# Side-chain changes in a minibinder against NusG

The target was the transcription termination/antitermination protein NusG from Bacillota.

Target sequence: MSDTAKWYVVHTYSGYENKVATNLEKMVENRRLQDLIEEIIIPTEKVIEVKDNKRKEIERKVFPGYVLVKMTMTDESWYVVRNTRGVTGFVGTTTKPIPLTQEEVDRLGVETREIIIDYVVGDNVKIVGGPLAGFVGTVEEIDKEKQKVKVKVSMFGRETTAELEVGEATPL

Starting minibinder sequence: DEALHRFVMIFHGILVRQMMRELAGRGPPSDEQLLRHYRKIMRENRVPAELQVMLDREMRKWIRRMRNQ

All structures and outcomes here came from computational prediction rather than measurement, and real binding may differ.

## The first helix and the N-terminus

The first candidate, I10V, ranked better than the starting design. In the binder's first helix, Ile10 had rested against the target's Leu100, Glu104 and Leu108, and valine kept those partners while being a methylene shorter. Elsewhere, binder Gln18 gained a hydrogen bond to the backbone of target Thr93, while binder Phe7 and Phe11 lost contact with target Pro43 and Phe63, respectively. The smaller hydrophobic side chain may have let the helix settle differently. This candidate became the template, the running best on which the next mutation was made.

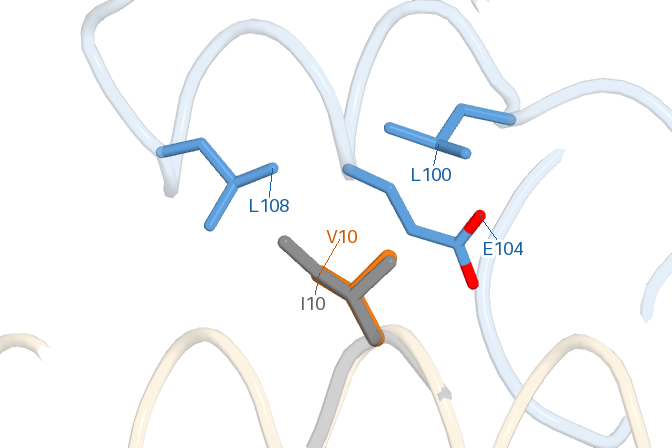
I10V beside target Leu100, Glu104 and Leu108, with the old binder laid onto the new pose, the old side chain gray, the new one orange and target residues blue. The close-ups each come from a single predicted structure, whose polar contacts are dashed; the description keeps to bonds found in a majority of the models.

D1S, at the binder's N-terminus, also ranked better. Asp1 had only grazed target Glu45, whereas serine formed a hydrogen bond with it. Replacing a carboxylate with a neutral hydroxyl probably turned an unfavorable meeting of like charges into a useful polar contact. Ser1 joined Val10 in the template.

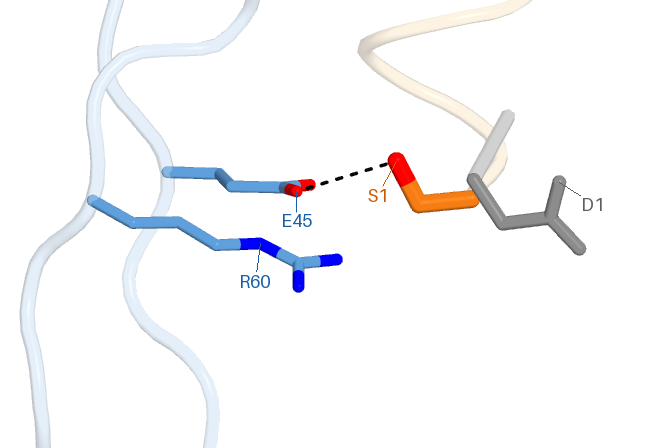
D1S with target Glu45 and Arg60.

## The third helix and the polar contacts of the first

With M54E, the candidate ranked worse, and the template stayed as it was. Met54, in the binder's third helix, had leaned on target Phe63, but glutamate found no lasting partner. A flexible, nonpolar methionine suits the surface of an aromatic ring, while a carboxylate would be expected to prefer water.

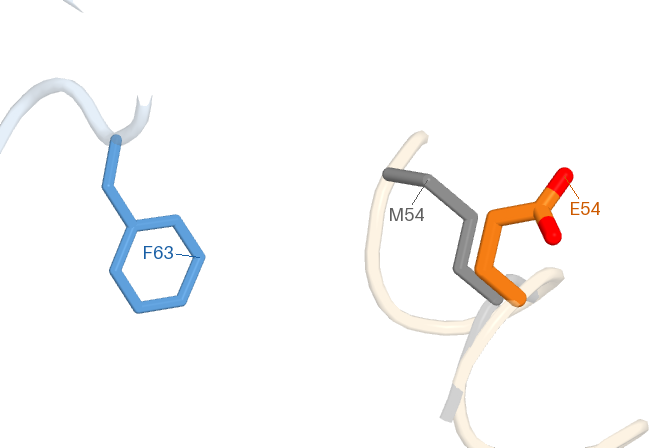
M54E with target Phe63.

R17N ranked far worse and was dropped. From the binder's first helix, Arg17 had lain against target Ile98, donated a hydrogen bond to the backbone of Pro99 and formed a salt bridge with Glu104. Asparagine retained only the Ile98 contact. It lacks both the reach and the charge of arginine, and the loss of the two polar interactions likely accounted for much of the fall.

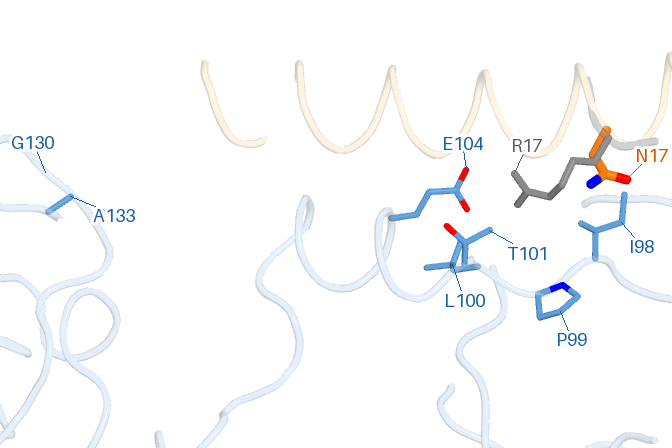
R17N among target residues including Ile98, Pro99 and Glu104.

M66W left the ranking about where it was. Near the end of the binder's third helix, neither methionine nor tryptophan held a steady contact with the target, so the large ring apparently had little to add or disturb. The template kept Met66.

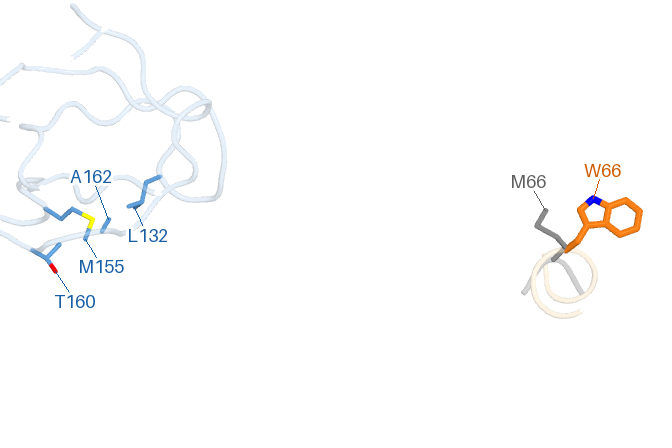
M66W with target Leu132, Met155, Thr160 and Ala162.

The candidate carrying Q18H ranked worse and was set aside. Binder Gln18 had fitted against Gly92, Thr94 and Ile98 in a target loop and hydrogen-bonded to the backbone of Thr93. Histidine touched Thr93 and Ile98 without making that bond, and binder Arg17 lost its contact with target Ile98. The rigid ring may have followed this loop less well than the longer, more flexible amide.

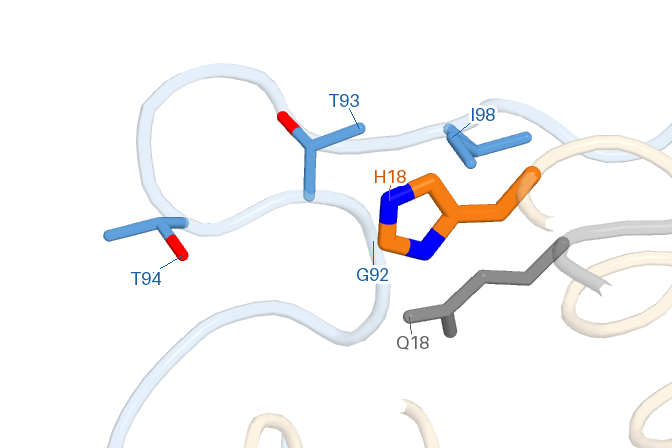
Q18H with target Gly92, Thr93, Thr94 and Ile98.

## The middle of the first helix

F11Y ranked about level with the template. Binder Phe11 had sat against target Tyr66 and Val91, and tyrosine preserved both contacts while adding a hydrogen bond to Tyr66. Meanwhile, binder Gln18 lost its bond to target Thr93, and binder Arg21 its contact with target Thr94. These changes may have cancelled out, or the shared aromatic ring may simply have been what mattered. Phe11 was retained.

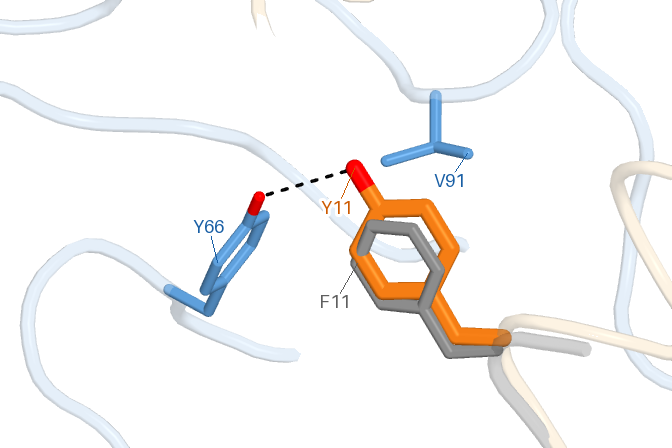
F11Y with target Tyr66 and Val91.

G13N produced a candidate that ranked worse. Binder Gly13 had made only glancing contact with target Glu104, whereas asparagine hydrogen-bonded to it and reached target Gly130 and Pro131. However, binder Ile14 came away from target Val9, and binder Gln18 and Arg21 lost the same loop interactions as with F11Y. Making room for a side chain seems to have cost more than the new bond returned, and glycine stayed.

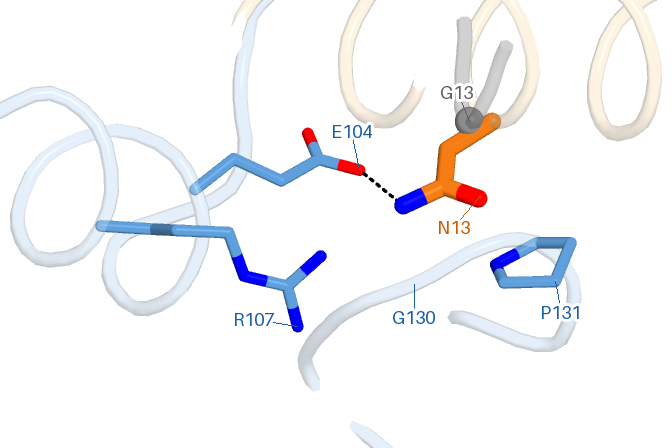
G13N with target Glu104, Arg107, Gly130 and Pro131.

At the same position, G13I ranked far worse than the template and was also discarded. Isoleucine met target Gly130, but the binder's hydrophobic face shifted. Despite some new contacts, its Phe7, Val10 and Ile14 parted from target Val62, Leu100 and Val9, respectively. Both substitutions suggested that glycine allowed the helix to lie close to the target, with a bulky, branched residue being the harder one to accommodate.

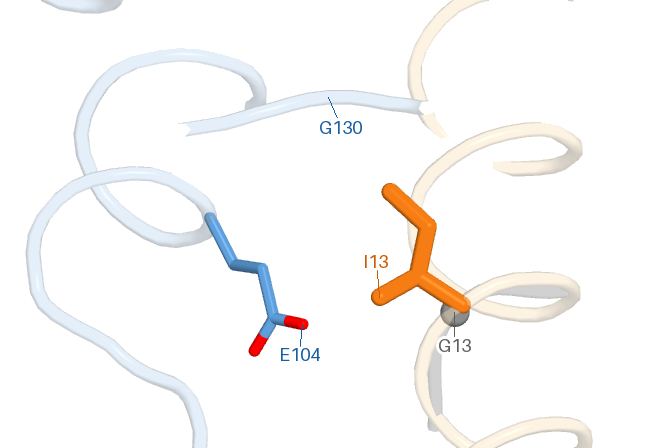
G13I with target Glu104 and Gly130, the old binder laid onto the new pose.

V10K ranked far worse, leaving valine in the template. Binder Val10 had nestled among target Leu100, Glu104 and Leu108, but with lysine the binder could not be placed reliably, so there were no new contacts to interpret. A long, charged side chain plausibly fitted poorly between the two leucines, even with a glutamate nearby. That reading agreed with the earlier preference for compact valine over isoleucine.

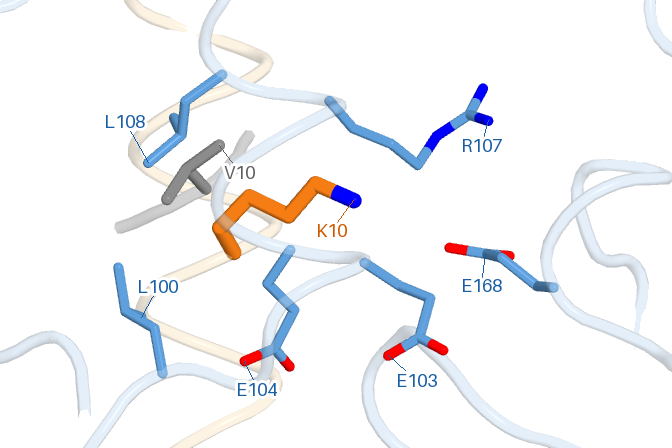
V10K among target residues including Leu100, Glu104 and Leu108.

## Along the length of the first helix

The L4M candidate ranked worse and was not carried forward. Both leucine and methionine at binder position 4 touched target Val62. Farther along the helix, Gln18 lost its bond to target Thr93 and Arg21 its contact with target Thr94, but the same losses had accompanied F11Y without a net penalty. The contacts therefore gave no clear explanation.

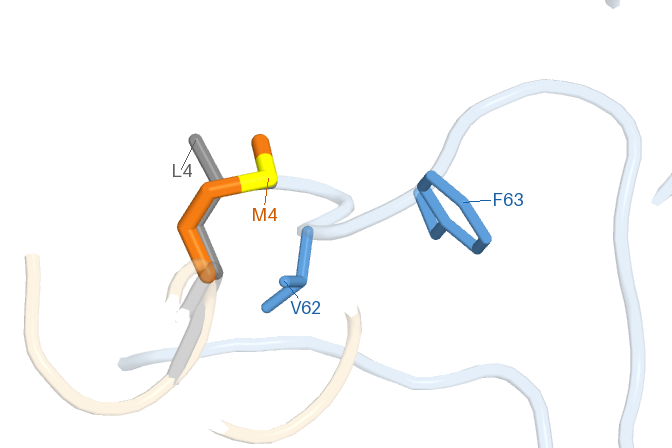
L4M with target Val62 and Phe63.

M20I made essentially no difference to the ranking. Binder position 20 had no persistent target partner with either side chain, which probably explained why exchanging one nonpolar residue for another mattered so little. Met20 remained in the template.

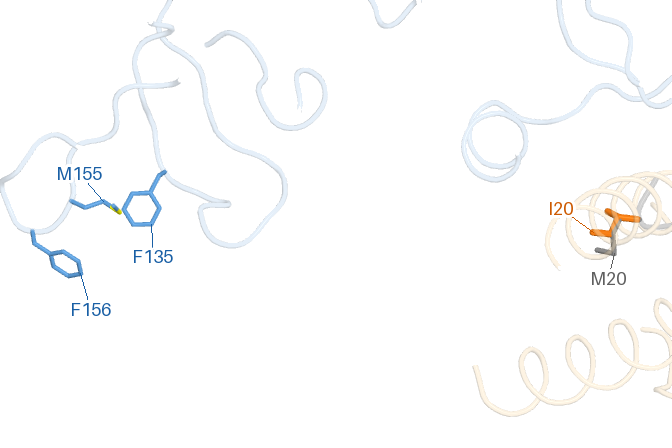
M20I with target Phe135, Met155 and Phe156.

With R6F, the design ranked worse, so the template was unchanged. Binder Arg6 had lain alongside target Arg107, and phenylalanine did the same, while binder Arg21 lost touch with target Thr94. Removing a positive charge next to another was evidently not enough to help, though the contacts did not show why the ring was unfavorable.

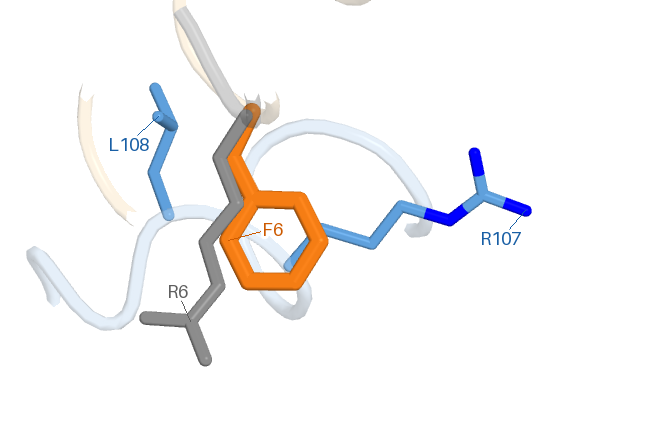
R6F with target Arg107 and Leu108.

R6A ranked better than the template. Alanine preserved the contact with target Arg107, and binder Met9, about a helical turn away, now reached that arginine too. Since phenylalanine had also removed the charge, small size was the likelier advantage, perhaps helped by alanine's strong tendency to form helices. Ala6 was carried into the template.

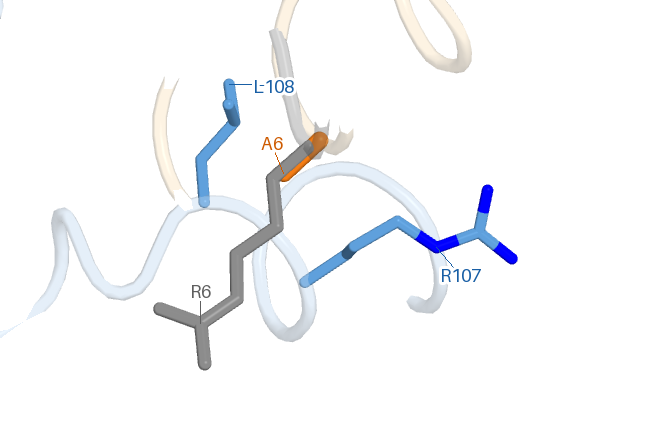
R6A with target Arg107 and Leu108.

The I14W candidate ranked far worse than this new template and was not kept. Binder Ile14 had occupied a hydrophobic patch formed by target Val9, Val91, Ile98 and Leu100. With tryptophan, the prediction gave no dependable arrangement of the complex. The indole was presumably too large for a site that accommodated isoleucine.

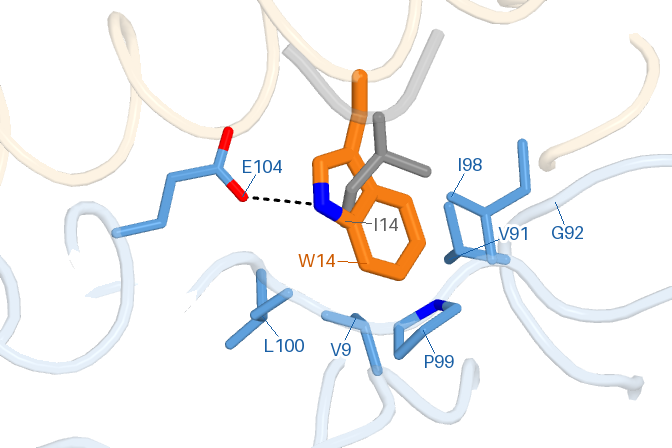
I14W among target residues including Val9, Val91, Ile98 and Leu100.

## The interface as a whole

The best design combined D1S, R6A and I10V, and it ranked far better than the start, with a confidently predicted interface.

Final sequence: SEALHAFVMVFHGILVRQMMRELAGRGPPSDEQLLRHYRKIMRENRVPAELQVMLDREMRKWIRRMRNQ

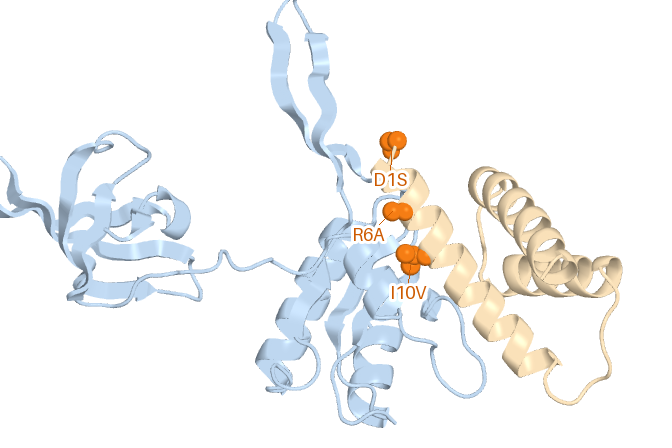
The whole final complex, with the target pale blue, the binder pale orange and side chains that differ from the start shown as orange spheres.

The predictions favored a binder whose first helix presented a closely fitted hydrophobic face. That meant compact valine at position 10 against target Leu100 and Leu108, isoleucine at 14 in the patch around target Val9, and an aromatic ring at 11, either phenylalanine or tyrosine, against target Tyr66 and Val91. Binder Leu4 and Phe7 covered target Val62 and Phe63, with leucine preferred to methionine at 4, although position 7 was never varied.

Around this face, the predictions favored polar side chains of suitable reach: binder Arg17 for target Glu104 and the Pro99 backbone, binder Gln18 for the backbone of target Thr93, and binder Ser1 for target Glu45. Small residues did best at binder positions 6 and 13, alanine and glycine respectively, while positions 20 and 66 were indifferent to the mutations tried.

For predicted binding, the changes to avoid were an added side chain at 13, a large ring at 6 or 14, a charge in place of Val10 or Met54, and replacements at 17 or 18 that gave up hydrogen bonds to the target's backbone.